# Worked Trials: An Antibody Against a Death-on-Curing Family Toxin

The target is a type II toxin-antitoxin system toxin of the death-on-curing family, from Gemmata sp. JC673; the sequence may be one domain of it.

Target: MTFLTVEQILEIHTEVIRLHGGDPAVHDHGLIESAAYQPQATFDGRYLNPTLPDMASALGFSLTSNHGFKDGNKRIGFTAMDVFLRLNGYKVEADVDDAERVALAVAAHQMNRNDFTEWVRAHIVPLTTE

The binder is an antibody Fv, a heavy chain (H:) and a light chain (L:), each numbered sequentially from its first residue.

Starting design: VH: EVQLVESGGGLVQPGGSLRLSCAASGFKYSKYIMHWVRQAPGKGLEWVAYILTSTSGTSYADSVKGRFTISADTSKNTAYLQMNSLRAEDTAVYYCARFEVSFIVPYEKMYWGQGTLVTVSS VL: DIQMTQSPSSLSASVGDRVTITCRASQSFLGFLAWYQQKPGKAPKLLIYSFDILESGVPSRFSGSRSGTDFTLTISSLQPEDFATYYCQQSDSSYLTFGQGTKVEIK

Folding the sequences together gives this model.
């Protein structure tokens, strides 16, 4: 299992801001660190998020809702989640408008963590299809 | 369906000017990166310039800086390459290529036009 | 800036051969790499994007893979229509970077 580092998340955010515009500033570095840790969090030697969809959802939800960046929190949540999945042999496959709708719902507290996880599980596919 | 169509190529003398156009249709997003890429006869692909419509940012290859200007008119879904002070080594097929700046994954897929020929010859 | 070193520059192969073309990035990156096929007098044709995603309509004998900073295009069983020049292209920086090209010729 390959996890994103805080440095990698910051690199992805820089690219998100370059492409979409906005202020690249970090609002609260601790919130970014907390989100980056969520996928690999353990209790009693076991992952708190035991499956790849659980880990991906934890990362995407936390980055979107924690508001660690001044701008681009919704986009960094989905982009970092997709990069994490790709590093682990999967990707998000979803209609772009549906993904944006879901990101907005998470940011507005209209979709909880469990519902977001179910959406993620339904839209993960393997990178390699022959 | 998405389509990019280049136009404005032709024969021009050294020192002359041409303006290339790249008309886009069928694309969903208003934010995009438009590239110009050229290929001289018998040579590989060479990146020329880009424009990032979200910030109006531009960048140019060293071989064309000061002579070429990229621009976009988003109301017409068209990008342009103004080529001034043309030289024989600018002879190439010029392609426009576009990344949509989407919510999920930027740079996932690039769409290409079919190219327009620019010949710079006496 | 990321530099792409494509190898080999040319190769000769027979119909039915397994062909492998490699692009090496000068540094690690989190972005995406594409592979293109080009025949004389034609525009480049997208084969693979995002390292290993096959473009619609491209035969399944084409595949892409990544190991660290090494990206590989594989043709599992070369067909007569596959004799062409192949380019890799990275797209996760400020501008496009193309490999130098690999000409695949009939033996």
């Amino acid at each position: 299992m390959t996890f994103l580092t805080v440095e990698q998340i910051l690199e992805i955010h820089t690219e998100v801001i370059r492409l979409h515009g906005g202020d690249p500033a970090v609002h609260d570095h601790g919130l970014i660190e907390s989100a980056a840790y969520q996928p690999q969090a353990t209790f009693d030697g076991r992952y708190l998020n035991p499956t790849l969809p659980d880990m991906a959802s934890a990362l995407g939800f936390s980055l979107t809702s924690n508001h660690g960046f001044k701008d681009g929190n919704k986009r960094i949540g989905f982009t970092a989640m997709d990069v994490f999945l790709r590093l682990n042999g999967y990707k998000v496959e979803a209609d772009v408008d549906d993904a944006e709708r879901v990101a907005l719902a998470v940011a507005a507290h209209q979709m909880n963590r469990n519902d977001f996880t179910e959406w993620v599980r339904a839209h993960i596919v393997p990178l390699t299809t022959e | 369906e998405v389509q990019l169509v280049e136009s404005g190529g032709g024969l021009v003398q050294p020192g002359g000017s041409l303006r290339l156009s790249c008309a886009a249709s069928g694309f969903k997003y208003s934010k995009y990166i438009m590239h110009w890429v050229r290929q001289a006869p018998g040579k590989g692909l060479e990146w020329v310039a880009y424009i990032l419509t979200s910030t109006s940012g531009t960048s140019y290859a060293d071989s064309v800086k000061g002579r070429f200007t990229i621009s976009a008119d988003t109301s017409k879904n068209t990008a342009y390459l103004q080529m001034n002070s043309l030289r024989a080594e600018d002879t190439a097929v010029y392609y426009c290529a576009r990344f949509e700046v989407s919510f999920i994954v930027p740079y996932e897929k690039m769409y290409w036009g079919q190219g327009t020929l620019v010949t710079v010859s006496s | 800036d990321i530099q792409m070193t494509q190898s080999p520059s040319s190769l000769s192969a027979s119909v039915g051969d397994r062909v492998t073309i490699t692009c090496r990035a000068s540094q690690s990156f989190l972005g995406f790499l594409a592979w293109y096929q080009q025949k004389p007098g034609k525009a480049p044709k997208l084969l693979i994007y995002s390292f290993d995603i096959l473009e619609s309509g491209v035969p399944s004998r084409f595949s892409g893979s990544r190991s660290g900073t090494d990206f590989t295009l594989t043709i599992s069983s070369l067909q007569p229509e596959d004799f062409a020049t192949y380019y890799c292209q990275q797209s996760d920086s400020s501008y496009l970077t193309f490999g130098q090209g690999t000409k695949v010729e009939i033996k």

All structures and binding outcomes here are computed estimates, and only experiments could confirm them.

The starting site is mostly helical and mixes greasy patches with charge. H:Phe103, in CDR-H3, lies on target Lys74, Arg75, Phe78, Ala99, Glu100 and Ala103. H:Ile33, H:Leu52 and H:Val101 gather around target Leu19. H:Tyr107 hydrogen-bonds to target Glu15, and H:Glu108 forms a salt bridge with target Arg86. On the light chain, L:Leu30 covers target Gln8 and Ile12, while L:Phe32 rests on target Arg86.

Each trial changes the working design, which is replaced only when a variant is predicted to be better.

## Trial 1: L:Leu30→Arg + L:Phe32→Thr + L:Asp92→Asn + L:Ser94→Phe

Identify the impact of these four light-chain mutations, two in CDR-L1 and two in CDR-L3, on the binding strength of this binder.

Result: Predicted binding strength decreases, and the working design stays as it is. Before the change, L:Leu30 sits on target Gln8 and Ile12, L:Phe32 on target Arg86; L:Asp92 has no steady contact and L:Ser94 only grazes target Arg18. The variant's pose is too uncertain to read new contacts. One plausible factor is that Arg30 puts a charge where a nonpolar side chain meets Ile12, but the four mutations are not separated.

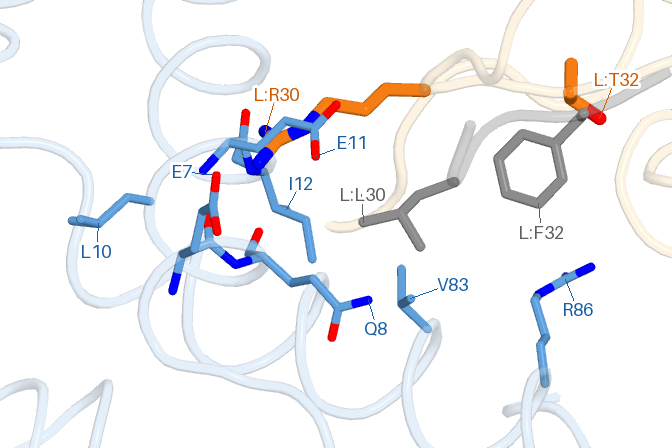
L:Leu30→Arg and L:Phe32→Thr, with the old side chains gray, the new ones orange and target residues including Gln8, Ile12 and Arg86 blue; the variant is laid onto the earlier design's pose. Throughout, dashed lines are the polar contacts of just the one model drawn; the discussion ignores those that don't recur across predictions.

## Trial 2: H:Tyr107→Arg + L:Phe32→Ile

Can the variant with H:Tyr107→Arg in CDR-H3 and L:Phe32→Ile in CDR-L1 out-bind the working design?

Result: No, it is predicted to fall short, so neither mutation is kept. H:Tyr107 starts with both a hydrogen bond and packing to target Glu15, and L:Phe32 lies against target Arg86. An arginine could in principle attract Glu15, yet the model gives no dependable pose to show whether it does. The loss may reflect the two aromatic rings given up, though the pair cannot be split.

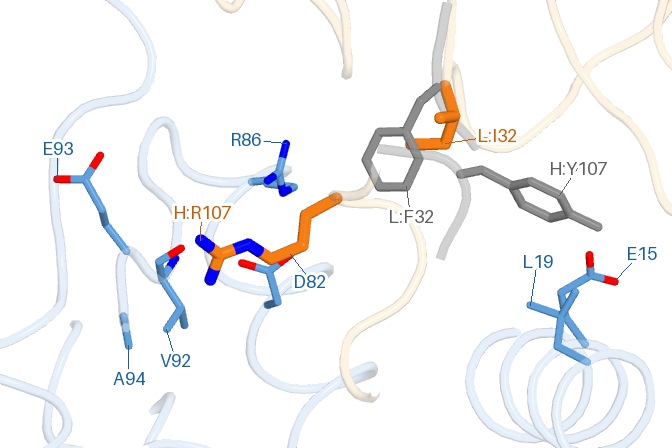
H:Tyr107→Arg, with target residues including Glu15, Asp82 and Arg86, the variant laid onto the earlier design's pose.

## Trial 3: L:Gly31→Val

What happens to binding in the L:Gly31→Val variant, a single change in CDR-L1?

Result: It likely goes up, and Val31 joins the working design. Gly31 has no side chain and no steady target contact; Val31 reaches target Arg86 and Leu87. The likely reason is added nonpolar surface at a spot that was empty. Nearby, L:Phe51 gains contact with target Leu127 and H:Glu108 a salt bridge with target Lys91, while H:Val101 loses Leu19 and L:Leu30 loses Gln8.

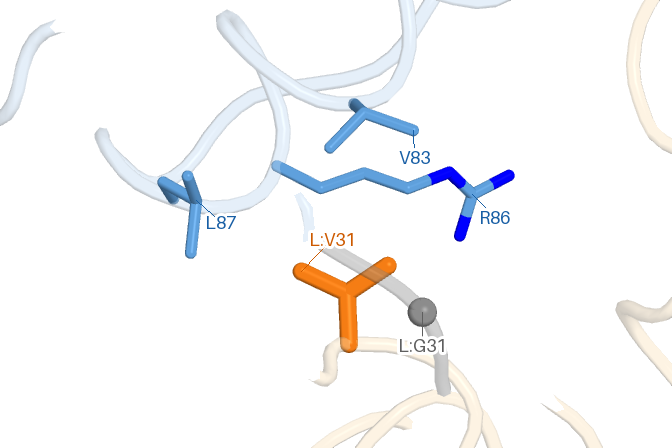
L:Gly31→Val beside target Val83, Arg86 and Leu87, the old binder laid onto the new pose.

## Trial 4: H:Phe103→Ser + L:Leu96→Tyr

Good or bad for binding: H:Phe103→Ser in CDR-H3 with L:Leu96→Tyr in CDR-L3?

Result: Bad, and by a large predicted margin; the working design is unchanged. H:Phe103 has the broadest contact in the interface, spanning target Lys74 to Ala103, whereas L:Leu96 has no steady contact. Serine is far too small to cover the same surface, which may explain much of the drop. Still, the new pose is unreliable and the mutations come as a pair.

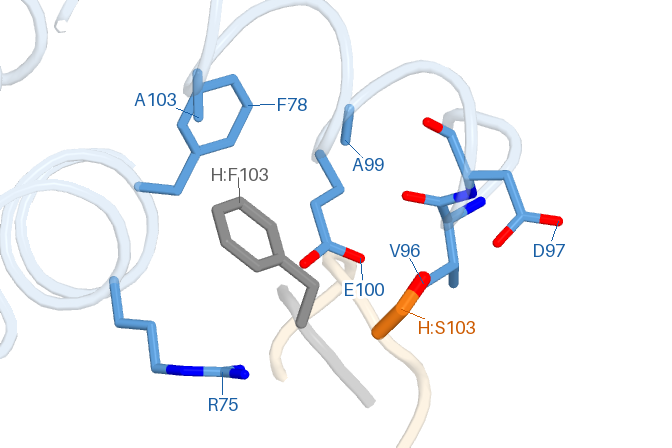
H:Phe103→Ser, with target residues including Arg75, Phe78, Ala99, Glu100 and Ala103, the variant laid onto the earlier design's pose.

## Trial 5: H:Phe99→Asp + H:Ile104→Leu + L:Asp92→Tyr

What are H:Phe99→Asp and H:Ile104→Leu, both in CDR-H3, and L:Asp92→Tyr in CDR-L3 likely to do to binding?

Result: Likely enhance it, and all three carry forward. Position H:99 makes no steady contact before or after. At H:104, Ile touches target Asp82, Val92 and Ala99; Leu touches Val92, Ala94 and Ala99. L:Asp92 merely brushes target Glu15, while Tyr92 lies on Ile12 and Glu15. Replacing an acid beside acidic Glu15 with a neutral ring is a sensible partial explanation, but no mutation is tested alone.

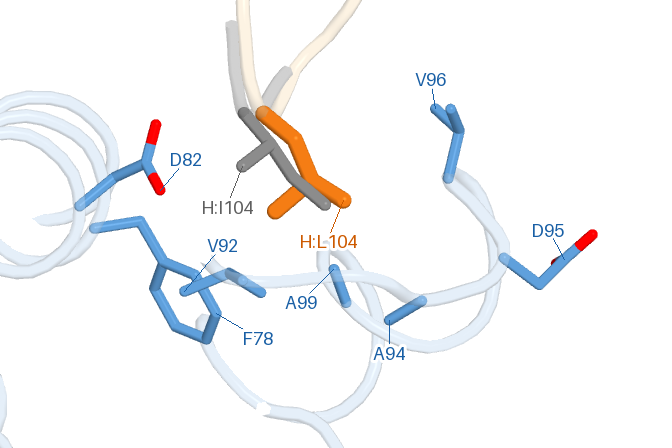
H:Ile104→Leu among target residues including Asp82, Val92, Ala94 and Ala99.

## Trial 6: H:Phe103→Ser + L:Ile53→Asp

What's the binding outcome of H:Phe103→Ser in CDR-H3 combined with L:Ile53→Asp in CDR-L2?

Result: A predicted improvement, and both mutations are kept. Ser103 gives up the broad contact of Phe103 and only skims target His20. L:Ile53 covers target Lys91 and Leu127; Asp53 instead forms salt bridges with Arg86 and Lys91, a natural match of opposite charges. The whole pose shifts too: H:Leu104 reaches Glu100, H:Pro106 reaches Thr79 and H:Tyr107 hydrogen-bonds to Asp82, while H:Ser54 loses its bond to Leu19. Ser103 also appears in Trial 4's poor pairing, so its effect seems to depend on its surroundings.

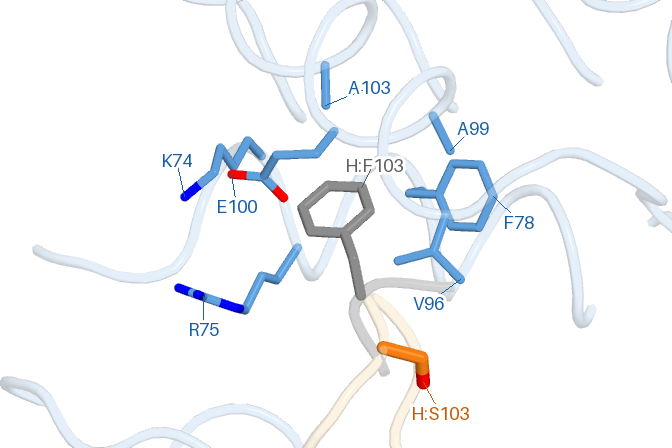
H:Phe103→Ser near target residues including Lys74, Arg75, Phe78, Ala99 and Glu100.

## Trial 7: L:Phe51→Arg

Identify the impact of L:Phe51→Arg, alone in CDR-L2, on the binding strength of this binder.

Result: Predicted binding strength decreases sharply, and Phe51 stays. Phe51 rests on target Arg86 and Leu127. Arg51 keeps to Arg86, hydrogen-bonding to its backbone, but loses Leu127. The probable problem is a positive side chain set beside another positive one, in place of a nonpolar ring. Because this mutation stands alone, the predicted loss belongs to it.

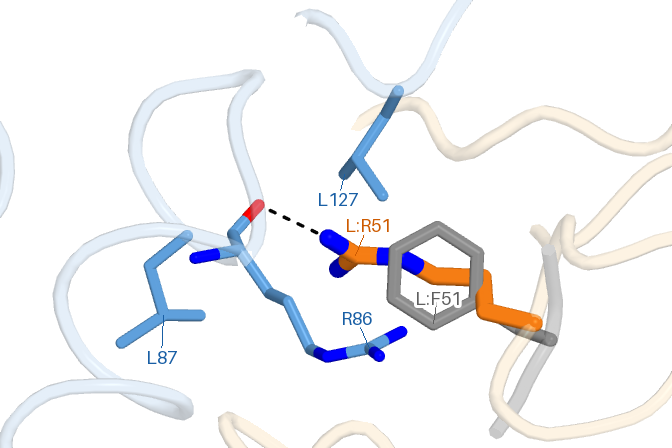
L:Phe51→Arg beside target Arg86, Leu87 and Leu127.

## Trial 8: L:Phe29→Ile + L:Ser93→Ala

Can the variant with L:Phe29→Ile in CDR-L1 and L:Ser93→Ala in CDR-L3 out-bind the working design?

Result: Yes, by a large predicted margin, and both mutations are adopted. Phe29 touches target Gln8 and Glu11, but Ile29 holds no steady contact. Ser93 grazes Glu15 and Arg18; Ala93 grazes only Glu15. The one gain is L:Leu30 meeting target Leu4. These contacts do not account for so large a gain, and the two mutations cannot be told apart.

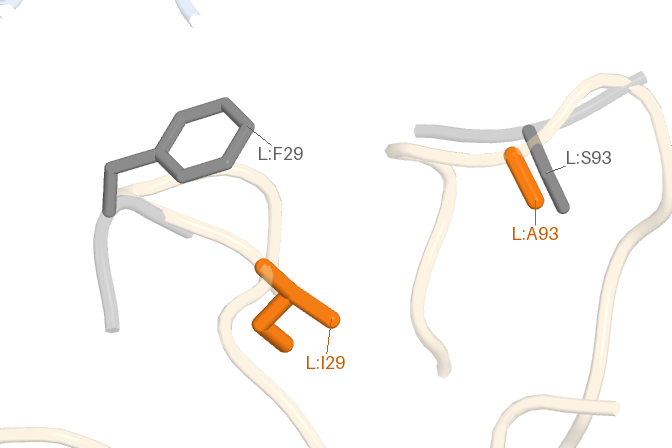
L:Phe29→Ile and L:Ser93→Ala, the old binder laid onto the new pose, with no target residue close enough to be drawn.

## Trial 9: H:Thr58→Ile + H:Glu100→Asp + L:Ala93→Arg + L:Leu96→Tyr

What happens to binding in the variant with H:Thr58→Ile in CDR-H2, H:Glu100→Asp in CDR-H3, and L:Ala93→Arg and L:Leu96→Tyr in CDR-L3?

Result: It likely goes up, and all four enter the working design. The two heavy-chain positions have no steady contact in either version. On the light chain, Ala93 hardly meets Glu15, whereas Arg93 forms a salt bridge with target Glu11; Leu96 touches nothing steadily, whereas Tyr96 hydrogen-bonds to target Arg18. Pairing a positive side chain with an acidic one is the likeliest help, though credit remains shared.

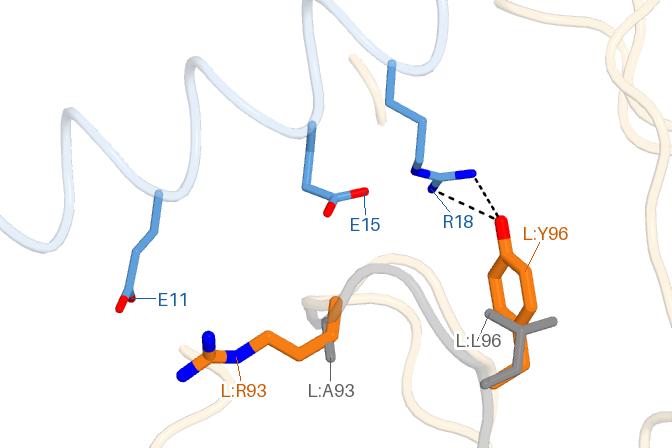
L:Ala93→Arg and L:Leu96→Tyr beside target Glu11, Glu15 and Arg18.

## Trial 10: H:Tyr29→Glu + H:Pro106→Met + L:Leu30→Tyr + L:Phe51→Leu

Good or bad for binding: H:Tyr29→Glu in CDR-H1, H:Pro106→Met in CDR-H3, L:Leu30→Tyr in CDR-L1 and L:Phe51→Leu in CDR-L2?

Result: Bad, according to the prediction, and none is kept. Some contacts grow: Met106 adds target Glu15, Val16 and Leu19 to Thr79, and Tyr30 hydrogen-bonds to Glu11. Others shrink: Tyr30 loses Leu4, Leu51 scarcely meets Arg86 and Leu127, and H:Tyr50 and H:Leu52 let go of Arg18. H:29 has no steady contact either way. The smaller Leu51 may cover its patch less well than Phe, but the four are not separated.

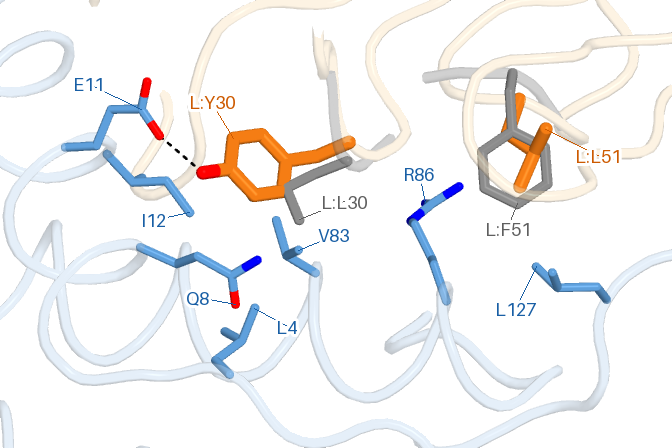
L:Leu30→Tyr and L:Phe51→Leu near target residues including Leu4, Gln8, Ile12, Arg86 and Leu127.

## Trial 11: H:Ser54→Arg + H:Val101→Tyr + H:Glu108→Ser

What are H:Ser54→Arg in CDR-H2 and H:Val101→Tyr and H:Glu108→Ser in CDR-H3 likely to do to binding?

Result: Likely nothing, so the working design stands. Ser54 hydrogen-bonds to the backbone of target Leu19; Arg54 does so to that of His20 and lies on it. Tyr101 keeps Val101's contacts with Leu19 and His20 and adds a hydrogen bond to Leu19's backbone. Ser108 loses a salt bridge with target Arg18, but also removes an acid close to acidic Glu15. Those effects may roughly cancel.

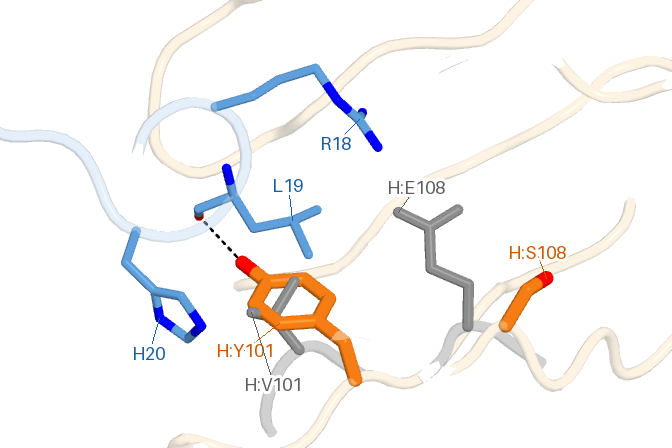
H:Val101→Tyr and H:Glu108→Ser beside target Arg18, Leu19 and His20.

## Trial 12: H:Ser102→Gly + H:Ser103→Thr + L:Asp53→Thr + L:Ser94→Gly

What's the binding outcome of H:Ser102→Gly and H:Ser103→Thr in CDR-H3, L:Asp53→Thr in CDR-L2 and L:Ser94→Gly in CDR-L3?

Result: No meaningful shift is predicted, and none is carried forward. Gly102 loses a backbone hydrogen bond to target His20. Thr103 and Gly94 keep their backbone hydrogen bonds to Arg75 and Glu15. Thr53 swaps salt bridges with Arg86 and Lys91 for hydrogen bonds to the same pair, so a polar side chain may serve nearly as well as a charged one here.

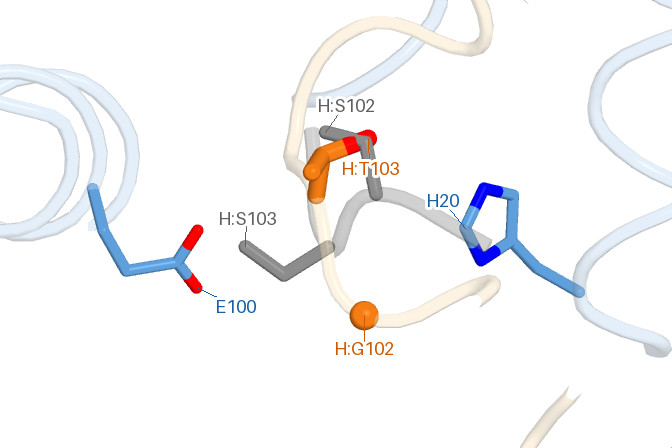
H:Ser103→Thr and H:Ser102→Gly near target His20 and Glu100.

## Trial 13: H:Ser54→Arg + H:Val101→Tyr

Identify the impact of H:Ser54→Arg in CDR-H2 and H:Val101→Tyr in CDR-H3, this time with H:Glu108 left in place, on the binding strength of this binder.

Result: Predicted binding strength is essentially unaffected, and the working design does not change. Arg54 and Tyr101 make the same contacts with target Leu19 and His20 as in Trial 11, while H:Ser102 loses its backbone hydrogen bond to His20. The new contacts may simply offset that loss. With or without Glu108, this pair is predicted to land level with the working design.

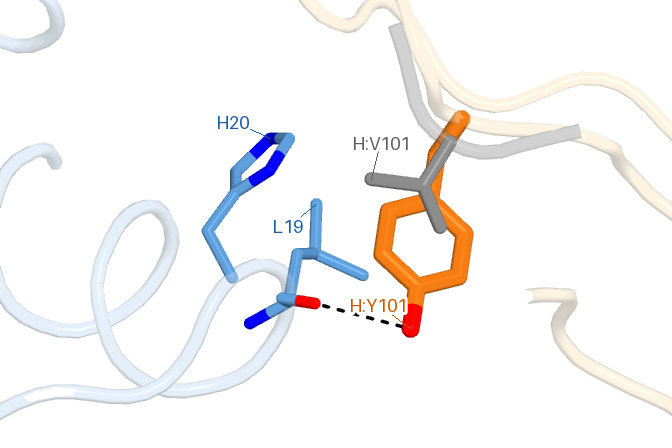
H:Val101→Tyr beside target Leu19 and His20.

## Trial 14: H:Ser103→Thr + L:Leu30→Ile + L:Phe51→Ile

Can the variant with H:Ser103→Thr in CDR-H3, L:Leu30→Ile in CDR-L1 and L:Phe51→Ile in CDR-L2 out-bind the working design?

Result: No, it is predicted to fall short, and the working design is retained. Thr103 keeps the backbone hydrogen bond to target Arg75. Ile30 still covers Gln8 and Ile12 but exchanges Leu4 and Val83 for Leu87. Ile51 hardly meets Arg86 and loses Leu127, again perhaps because it is smaller than Phe. The share of each mutation is unknown.

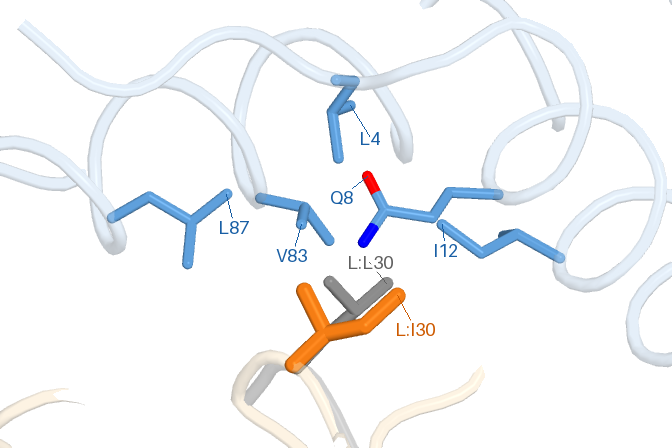
L:Leu30→Ile among target Leu4, Gln8, Ile12, Val83 and Leu87.

## The Final Design

The overall best is the working design left by Trial 9, predicted to bind far better than the starting design.

Final design: VH: EVQLVESGGGLVQPGGSLRLSCAASGFKYSKYIMHWVRQAPGKGLEWVAYILTSTSGISYADSVKGRFTISADTSKNTAYLQMNSLRAEDTAVYYCARDDVSSLVPYEKMYWGQGTLVTVSS VL: DIQMTQSPSSLSASVGDRVTITCRASQSILVFLAWYQQKPGKAPKLLIYSFDDLESGVPSRFSGSRSGTDFTLTISSLQPEDFATYYCQQSYRSYYTFGQGTKVEIK

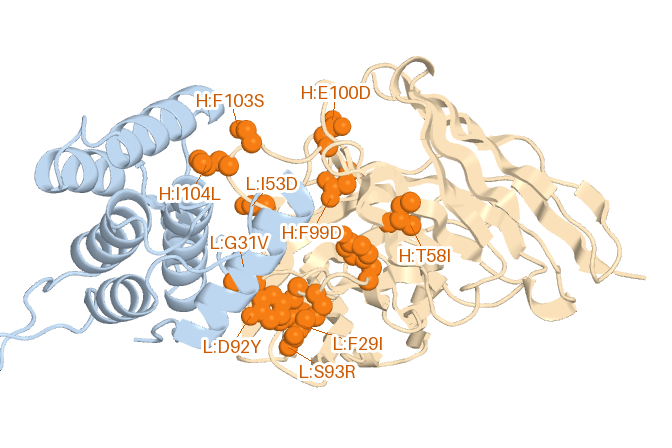
The whole final complex, target pale blue and binder pale orange, with side chains that differ from the start as orange spheres.

## What This Target Wants from a Binder

The predictions favor a light chain that covers the greasy surface with nonpolar side chains. L:Phe51, against target Arg86 and Leu127, is the best-supported position: Arg alone is predicted to be much worse, and Leu and Ile both appear in weaker combinations. L:Val31 is a clear single predicted gain over Gly. L:Leu30 is best left alone, since Arg, Tyr and Ile all sit in losing groups, though never by themselves.

Around this patch, charge should be matched. L:Arg93 suits target Glu11, and L:Asp53 suits Arg86 and Lys91, where Thr may also do. L:Tyr96 can bond to Arg18, but it features in both a losing and a winning combination.

On the heavy chain, H:Leu104 offers a nonpolar side chain to target Phe78, Ala99 and Ala103, and H:Tyr107 bonds to Asp82. Ser at H:103 works in the final setting, not in every one. Positions H:54 and H:101 near Leu19 and His20 look tolerant, as Arg and Tyr there change little in the predictions.

What to avoid is a positive side chain beside Arg86 at L:51, a smaller one in the same place, and the assumption that more contacts mean a better predicted outcome: Met at H:106 gains several within a losing combination.